Mutational analysis of a nanobody designed against a Bacteroidota capsid protein

The target was a capsid protein from Bacteroidota, possibly represented by a single domain. Its site combined a largely hydrophobic helical surface with neighbouring loops and acidic side chains.

Target sequence: MKYIPSIAFEEMSGSAKGVTAAKVKSRKYIRNRGYGGSTRTSYQASVKAVFKQLSQAWKGLTNAQILAWNAAANTAEGRSVLGTKSKISGCNLFMRLNYWVVYCGGSIMTAVPTLSGIEAPADATVVLSSSAMTFQLADIPSDVTNLKLIIQASEPQGNGITRAYSKAAAFGDPLTPVTTAIDIKSDYDEKCGAPSAGYPKVFFRYFYVNTATGEKSGEKMASAVLSA

Starting nanobody (VHH) sequence: QVQLVESGGGMVQPGGSLRLSCAASGFFLIFLRASWVRRAPGKGPEWVSTIGRLFGDTSYADSVKGRFTISRDNAKNTLYLQMNSLKPEDTALYYCTADTTSDYYYPIEEFEYWGQGTQVTVSS

Co-folded model of the target and the binder:
């Protein structure tokens, strides 16, 4: 993939390359000011549109593909362990896996991928101050080639709140797993507003996604309190 | 399977307006960085505008600021470029591009997907 952009760059070299680099830096500052064109309602409507288009893609599958997805769904989690005898359809599996593939920037899978599962992430430490919000995993898998870390966070919560993990929502991009501290403050503050003395608590849910299969790991939880 | 298809180009007089569209299939523009790039006759390619993934932060080349507006309709999976106050120097083949990078430092290497382009001609 990177070698194909090299050919395009050679045809586009010179002024476009220089302009692009300068605009990328300007875009970072503009991004901080220009964020406000999308709202949570607009974002939720966009997510609903993605699921509608995935449902339409399902209807375009061949009979053989539909049978393969239905067969795969018979062995997928979520049917015997939920306390109710709920079944997951091939369509539900297709939409569930493909949602995470496209969320991470991939293409819709029409063939059933090989499903092997993903272990949940290691414990995370979150440190929150007026100048930083750092997220650090204790460990990562030895092979992260097709793995992205998804971090979701609540808006800042008051001191009396002890749990708000159900309020966690998207605020940043999928991340390549690393064991070094990642400062997520800029993305968090832009989406959720900065924590304050009156609202010092933030609650996180995080999990891995396999970008090749769309499999989602179990979720882990973390929280942080703004230090004085 | 992945496609970007531009439309809406044409001939227009100076001062006129056009709206370019780029229909995406096989992936979803809300989850990608999407851009317009143009190539004028006898010149190299020029970056025009970019819209960010998810929340839609926008940026523009100085030559088009205030005249062009990039937007994305996530429900239709379509990228737009509204071009107002067109000038003869805006004459070019306009390409829709998309990429998976969130990094500001590698836009040239991260232009993974390209449309075939749509011609815009501004002349009397």
């Amino acid at each position: 993939m990177k070698y194909i952009p090299s050919i395009a760059f050679e045809e586009m070299s010179g002024s476009a390359k220089g302009v692009t680099a300068a605009k990328v830096k300007s875009r970072k500052y503009i991004r901080n000011r220009g964020y406000g064109g999308s709202t949570r309602t607009s974002y939720q409507a966009s997510v609903k549109a993605v699921f509608k288009q995935l449902s339409q893609a399902w209807k375009g599958l061949t009979n053989a593909q539909i049978l393969a997805w239905n067969a795969a769904a018979n062995t997928a989690e979520g049917r015997s362990v939920l306390g109710t005898k709920s079944k997951i359809s091939g369509c539900n599996l297709f939409m569930r896996l493909n949602y995470w593939v496209v969320y991470c920037g991939g293409s819709i899978m029409t063939a059933v991928p090989t499903l092997s599962g993903i272990e949940a992430p290691a414990d995370a430490t979150v440190v929150l101050s007026s100048s930083a919000m750092t997220f650090q995993l204790a460990d990562i898998p030895s092979d992260v080639t097709n793995l992205k870390l998804i971090i979701q966070a609540s808006e800042p919560q008051g001191n009396g709140i002890t749990r708000a993990y159900s309020k966690a929502a998207a605020f940043g991009d999928p991340l390549t797993p690393v064991t070094t501290a990642i400062d997520i403050k800029s993305d968090y503050d832009e989406k959720c507003g900065a924590p304050s003395a009156g609202y010092p608590k933030v609650f996180f849910r995080y999990f891995y996604v396999n970008t090749a299969t769309g499999e989602k790991s179990g979720e882990k939880m973390a929280s942080a309190v703004l230090s004085a | 399977q992945v496609q970007l298809v531009e439309s809406g180009g044409g001939m227009v007089q100076p001062g006129g307006s056009l709206r370019l569209s780029c229909a995406a299939s096989g992936f979803f523009l809300i989850f990608l960085r999407a851009s317009w790039v143009r190539r004028a006759p006898g010149k190299g390619p020029e970056w025009v505008s970019t819209i960010g993934r998810l929340f839609g932060d926008t940026s523009y080349a100085d030559s088009v600021k205030g005249r062009f507006t990039i937007s994305r309709d996530n429900a239709k999976n379509t990228l737009y470029l509204q071009m107002n106050s067109l000038k003869p120097e805006d004459t070019a083949l306009y390409y829709c591009t998309a990429d998976t990078t969130s990094d500001y430092y590698y836009p040239i290497e991260e232009f993974e997907y390209w449309g075939q382009g749509t011609q815009v001609t501004v002349s009397s």

Residues were numbered sequentially along each chain, not by an antibody convention. Every statement about binding came from a computed assessment of a predicted structure, and nothing was measured.

In the starting model, the nanobody's first complementarity-determining region (CDR1) lay against the helical surface around target Val50 and Val102. CDR2 reached target Tyr43 and Asp173, while CDR3 made more scattered contacts. Each mutant was built on and compared with the current lead, initially this design.

1. Asparagine in place of Phe55 raised computed binding, and the mutant became the current lead. In CDR2, the phenylalanine had rested against target Tyr43 and Lys191, whereas asparagine only grazed target Tyr35. The nanobody shifted, bringing its Pro45, Tyr105 and Trp114 against target Ala8, Lys17 and Tyr3, respectively. The benefit may therefore have come from repositioning permitted by a smaller side chain.

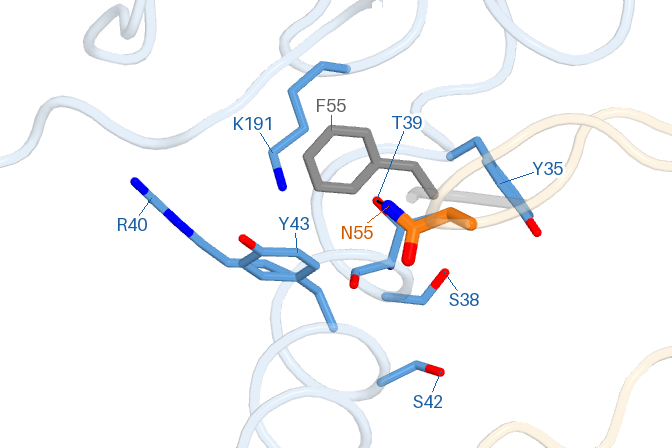
Asparagine in place of Phe55 near target Tyr35, Tyr43 and Lys191, with the old side chain gray, the new one orange and target residues blue. In every panel, a dashed line is a polar contact in that particular model; a bond that most other predictions lack is treated as absent in the text.

2. Methionine in place of Asn55, with leucine in place of Tyr113, was predicted to bind worse. Asn55 had lightly touched target Tyr35, as had CDR3's Tyr113 target Gly105. The mutant could not be placed reliably, and such faint contacts did not explain the decline. Neither mutation was kept.

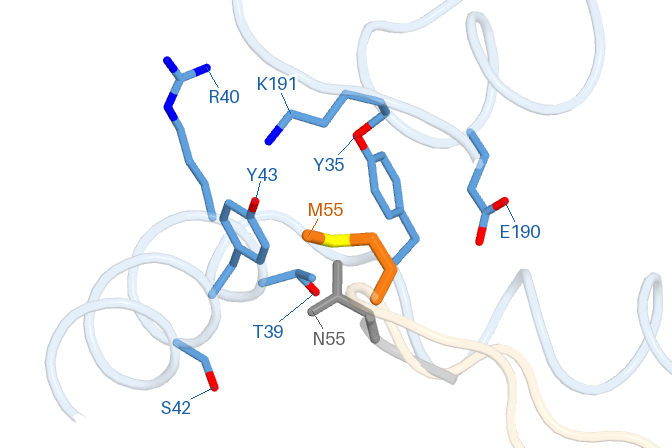
Methionine in place of Asn55, with target Tyr35, Tyr43 and Glu190.

3. With proline in place of Phe28, computed binding fell sharply, and the current lead stood. This CDR1 ring had nestled among target Val50, Gln53, Leu54, Val102 and Ile108, and no dependable arrangement emerged without it. Proline probably failed to cover this mostly nonpolar patch and may also have distorted the loop.

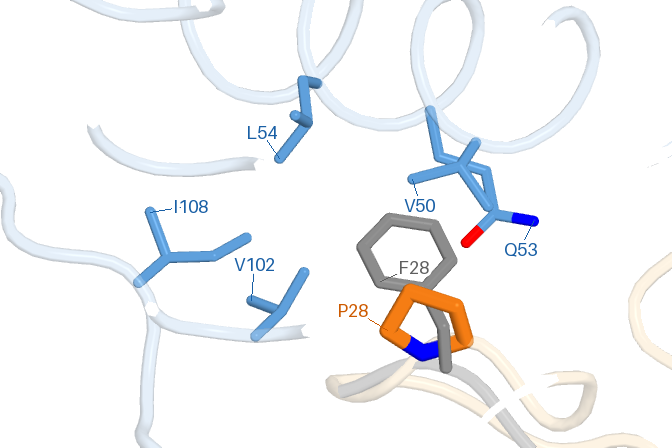
Proline in place of Phe28, with target Val50, Gln53, Leu54, Val102 and Ile108.

4. Tryptophan in place of each of Phe28, Pro107 and Glu112 underperformed severely in silico and was discarded. The mutant's position on the target was uncertain. In CDR3, Pro107 had only brushed target Phe9 and Ser13, and Glu112 target Lys2. Crowding in the patch occupied by Phe28 was thus a plausible cause, although the three mutations were not tested separately.

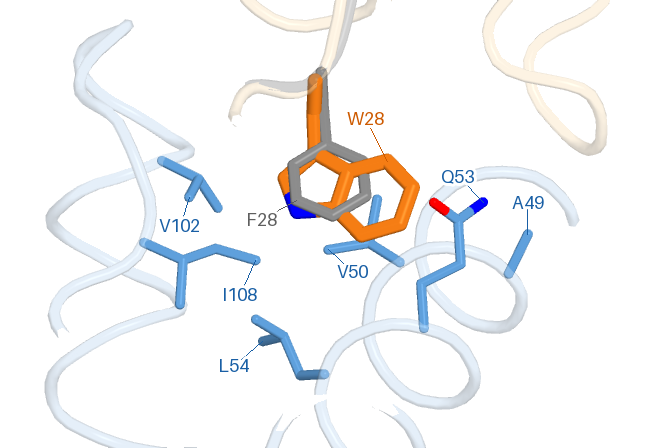
Tryptophan in place of Phe28, laid onto the earlier design's pose, with target Val50, Leu54, Val102 and Ile108.

5. A mutant with leucine in place of Gly52, arginine in place of Leu54, threonine in place of Ser102 and glutamine in place of Glu112 was predicted to bind better, and all four were carried forward. In CDR2, Arg54 preserved leucine's contact with target Tyr43 and added a hydrogen bond to the backbone of target Gly172, as suits a long side chain with a polar tip. Thr102 in CDR3 sat more closely against target Asp173 than serine had, while Leu52 and Gln112 had no consistent partner. The nanobody moved, giving up contacts with target Ala8 and Val19 and a salt bridge to target Arg27. The closer fit at the target's Gly172–Asp173 loop may have outweighed these losses, but no single mutation could be credited.

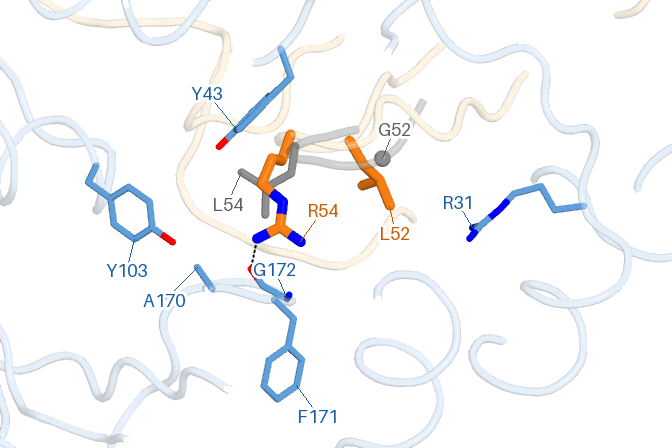
Arginine in place of Leu54 and leucine in place of Gly52, with target Tyr43, Tyr103 and Gly172.

6. Asparagine in place of Ile51 and methionine in place of Tyr105 left computed binding essentially unchanged and were not retained. Position 51 in CDR2 had no stable target contact in either form, and position 105 in CDR3 exchanged glancing contacts with target Lys23 and Arg27 for others with Glu11 and Met12. As the nanobody shifted, its Val2 met target Ser107 and its Tyr113 hydrogen-bonded to that loop's backbone, but its Arg53 left target Pro174. Gains and losses may have cancelled.

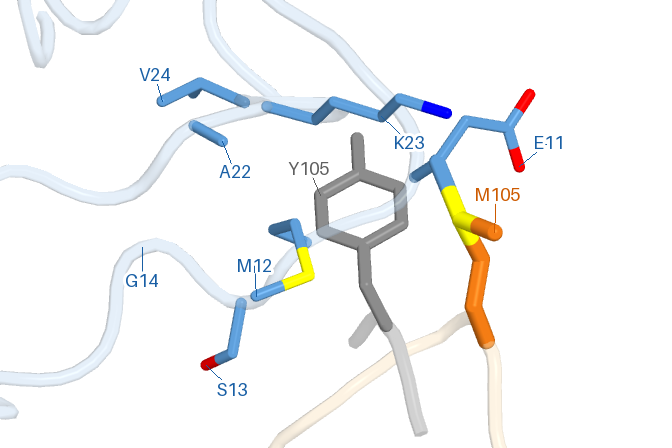
Methionine in place of Tyr105, with target Glu11, Met12 and Lys23.

7. Tyrosine in place of Arg53, valine in place of Arg54, histidine in place of Asn55 and alanine in place of Pro107 together drove computed binding far down, and none was kept. Arg53 in CDR2 had formed a salt bridge with target Asp173, lain against target Pro174 and hydrogen-bonded to the backbone of target Tyr103. Arg54 had engaged target Tyr43 and Gly172, whereas Asn55 and Pro107 made little or no contact. Removing the arginines from an acidic region seemed the likeliest cause, though no reliable complex was obtained.

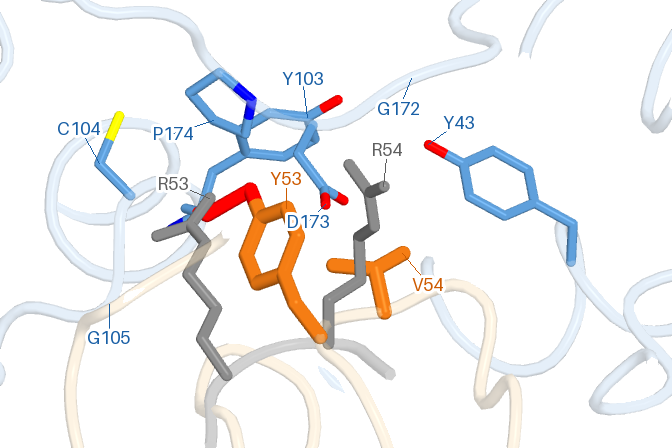
Tyrosine in place of Arg53 and valine in place of Arg54, with target Tyr43, Tyr103, Gly172 and Asp173.

8. Asparagine in place of Arg53, with phenylalanine in place of Asn55, was predicted to bind far more weakly and was rejected. The model gave no trustworthy orientation. Asparagine, short and neutral, could not reproduce the salt bridge to target Asp173. However, phenylalanine at position 55 also reversed an earlier gain, so both mutations may have contributed.

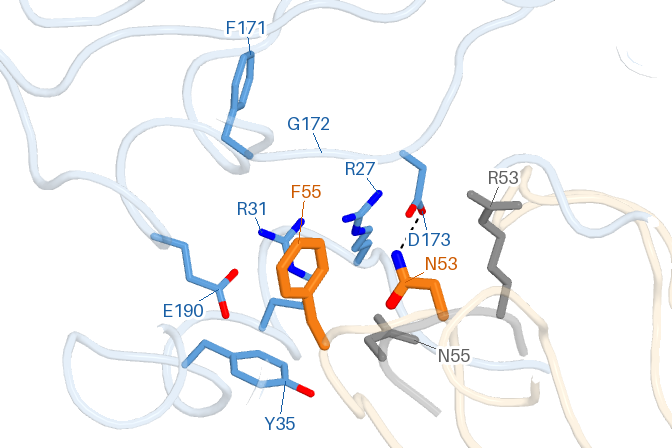
Phenylalanine in place of Asn55 and asparagine in place of Arg53, with target Tyr35, Asp173 and Glu190.

9. Arginine in place of Tyr105 outperformed the current lead in silico and replaced it. Where tyrosine had skimmed target Lys23 and Arg27, arginine settled against target Thr20. The accompanying shift brought framework residues Val2 and Trp114 onto target Ser107 and Pro5, respectively. Arg105 formed no salt bridge, so its reach and flexibility may have mattered more than its charge.

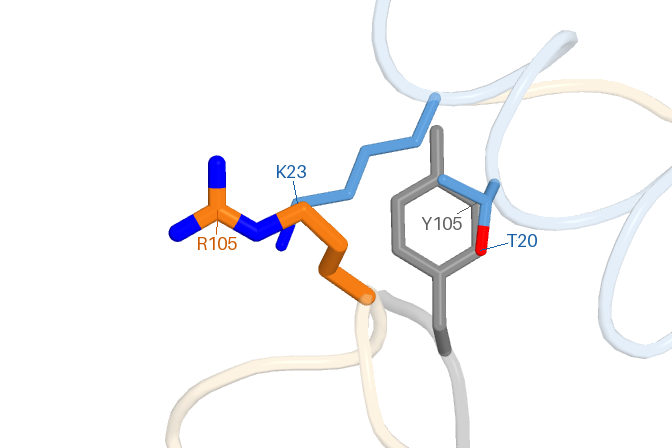
Arginine in place of Tyr105, with the old binder laid onto the new pose beside target Thr20 and Lys23.

10. Tryptophan in place of Phe31 and aspartate in place of Arg105 lowered computed binding greatly and were dropped. Phe31 in CDR1 had lain against target Val50, Val102 and Tyr103. Tryptophan kept these partners, reached target Tyr99 and hydrogen-bonded to target Tyr43. However, Asp105 lost hold of target Thr20, and in the altered pose Arg53 lost its bond to the target Tyr103 backbone and Trp114 left target Pro5. Either the larger ring or the charge reversal could have unsettled the wider interface.

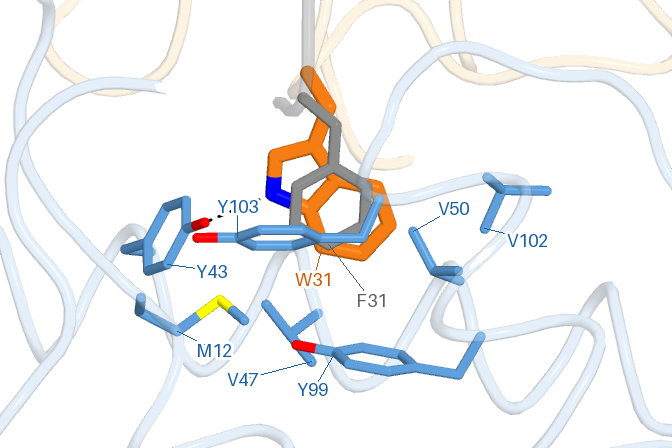
Tryptophan in place of Phe31, with target Tyr43, Val50, Tyr99, Val102 and Tyr103.

11. With lysine in place of Arg54 and proline in place of Tyr106, the nanobody was predicted to bind more tightly and became the current lead. Arg54 had by then come to lie against target Gly172 and form a salt bridge with target Asp187. Lysine kept the bridge and pressed against target Asp173 and Asp187, while a shift separated Trp114 from target Pro5. Position 106 had no persistent contact before or after, but proline may have helped by restraining CDR3.

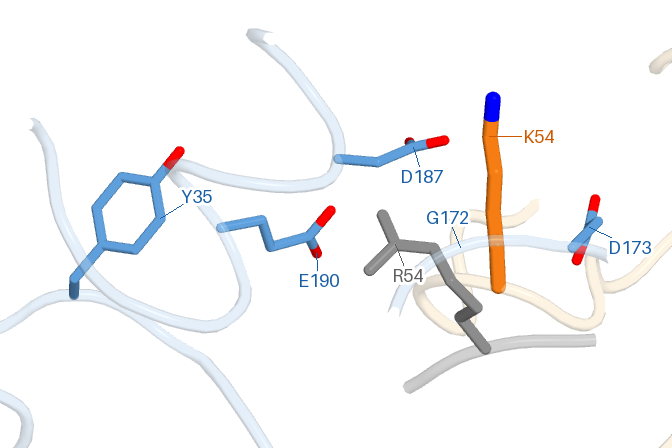
Lysine in place of Arg54, with target Gly172, Asp173 and Asp187.

12. Arginine in place of Lys54, glycine in place of Thr101 and arginine in place of Pro107 sent computed binding up, and all were adopted. In a shifted pose, Arg54 maintained the bridge to target Asp187, regained target Gly172 and hydrogen-bonded through its own backbone to target Tyr35. Neither CDR3 position engaged the target steadily in either form, so any effect there was presumably indirect. Since both exchanges between lysine and arginine accompanied other mutations, neither residue was shown to be superior.

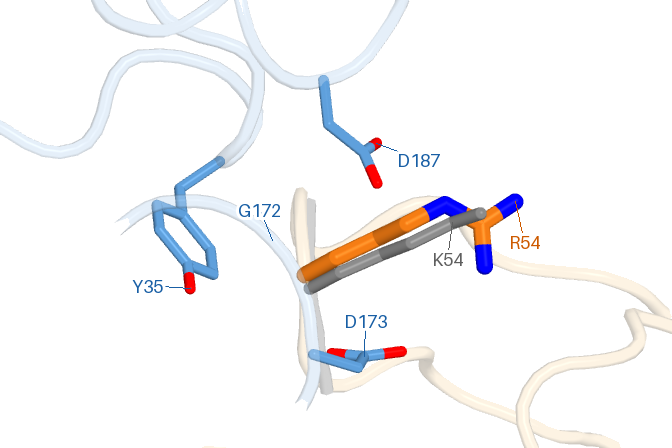
Arginine in place of Lys54, with target Tyr35, Gly172, Asp173 and Asp187.

13. Serine in place of Leu32, with lysine in place of Asn55, underperformed in silico and was set aside. Lys55 turned a marginal contact with target Glu190 into a salt bridge, and Phe31 reached target Tyr99. In CDR1, however, serine scarcely met target Gly105, on which leucine had rested. Val2 left target Ser107, and hydrogen bonds from Ala75 to target Ser46 and from Tyr113 to target Gly105 disappeared. The new charge pair apparently did not compensate.

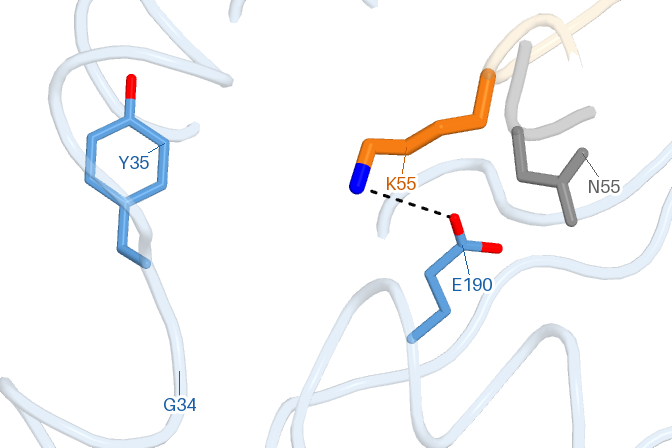
Lysine in place of Asn55, with target Gly34, Tyr35 and Glu190.

14. Arginine in place of Leu32 was predicted to bind far worse, so leucine stayed. Arginine remained against target Gly105 and added a hydrogen bond to its backbone, while Asn55 gained one to target Glu190. Yet the nanobody moved, bringing its Asp57 near the like-charged Glu190 and separating Val2, Arg54 and Ala75 from target Ser107, Gly172 and Ser46, respectively. Accommodating the long, charged side chain probably cost more than the new bonds returned.

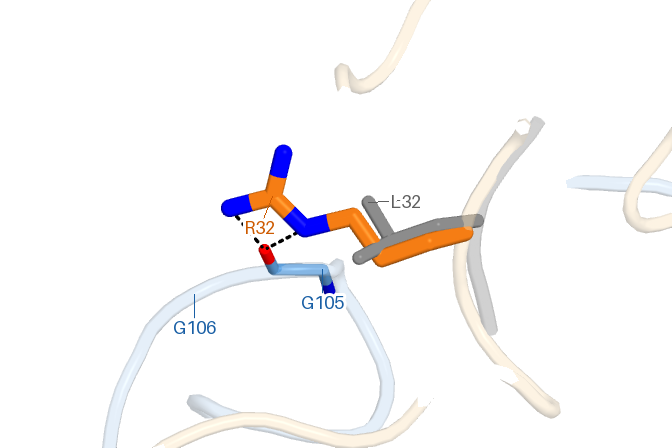
Arginine in place of Leu32, with target Gly105 and Gly106.

15. Arginine in place of Phe31 brought computed binding down steeply and was not kept. The ring had contacted target Val50, Val102 and Tyr103, and the mutant found no convincing placement. Burying a charge against this nonpolar surface was probably unfavourable.

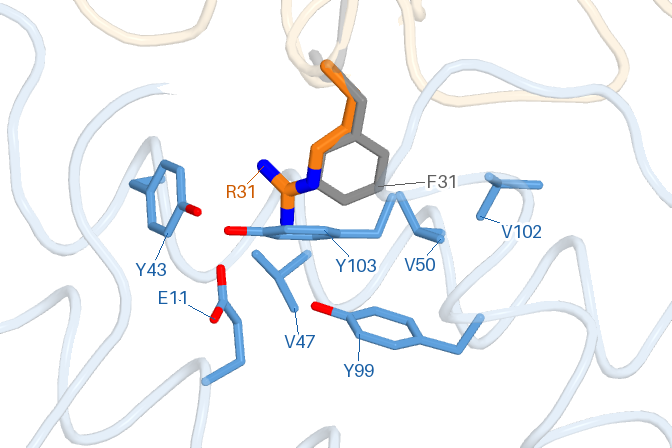
Arginine in place of Phe31, laid onto the earlier design's pose, with target Val50, Val102 and Tyr103.

Mutant 12 was the best design overall, with a confidently modelled interface and far better predicted binding than the start. It carried the new residues Leu52, Arg54 and Asn55 in CDR2, and Gly101, Thr102, Arg105, Pro106, Arg107 and Gln112 in CDR3.

Final sequence: QVQLVESGGGMVQPGGSLRLSCAASGFFLIFLRASWVRRAPGKGPEWVSTILRRNGDTSYADSVKGRFTISRDNAKNTLYLQMNSLKPEDTALYYCTADTGTDYRPRIEEFQYWGQGTQVTVSS

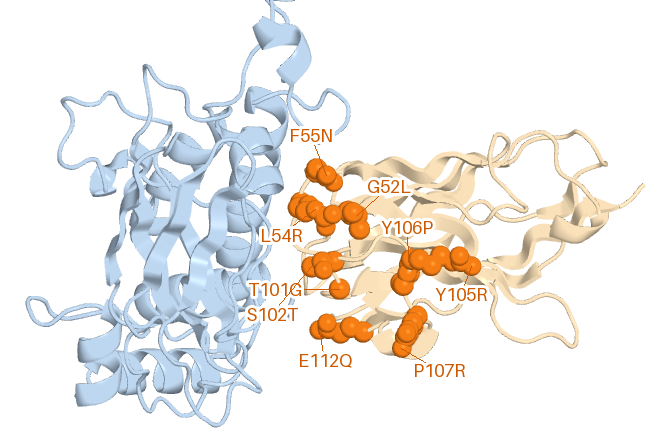
The whole final complex, with the target pale blue, the binder pale orange and side chains that differ from the start as orange spheres.

The predictions favoured a binder with a hydrophobic CDR1 and a basic CDR2. In CDR1, this meant phenylalanine at positions 28 and 31 against target Val50 and Val102, and leucine at 32 against target Gly105. In CDR2, it meant arginine at 53 for target Asp173, arginine or lysine at 54 for target Asp187, and the small, polar asparagine at 55, although the evidence for 53 and 54 came from combined mutations. Hydrogen bonds from binder Gly26 and Tyr113 to the backbone of the target's Gly105–Ile108 loop supported this core. CDR3 tolerated more variation, with arginine preferred to tyrosine at 105. The predictions disfavoured proline at 28, arginine at 31 or 32, and combinations that enlarged Phe28 or Phe31 or removed Arg53. An added hydrogen bond or salt bridge did not improve computed binding when these core positions were disturbed.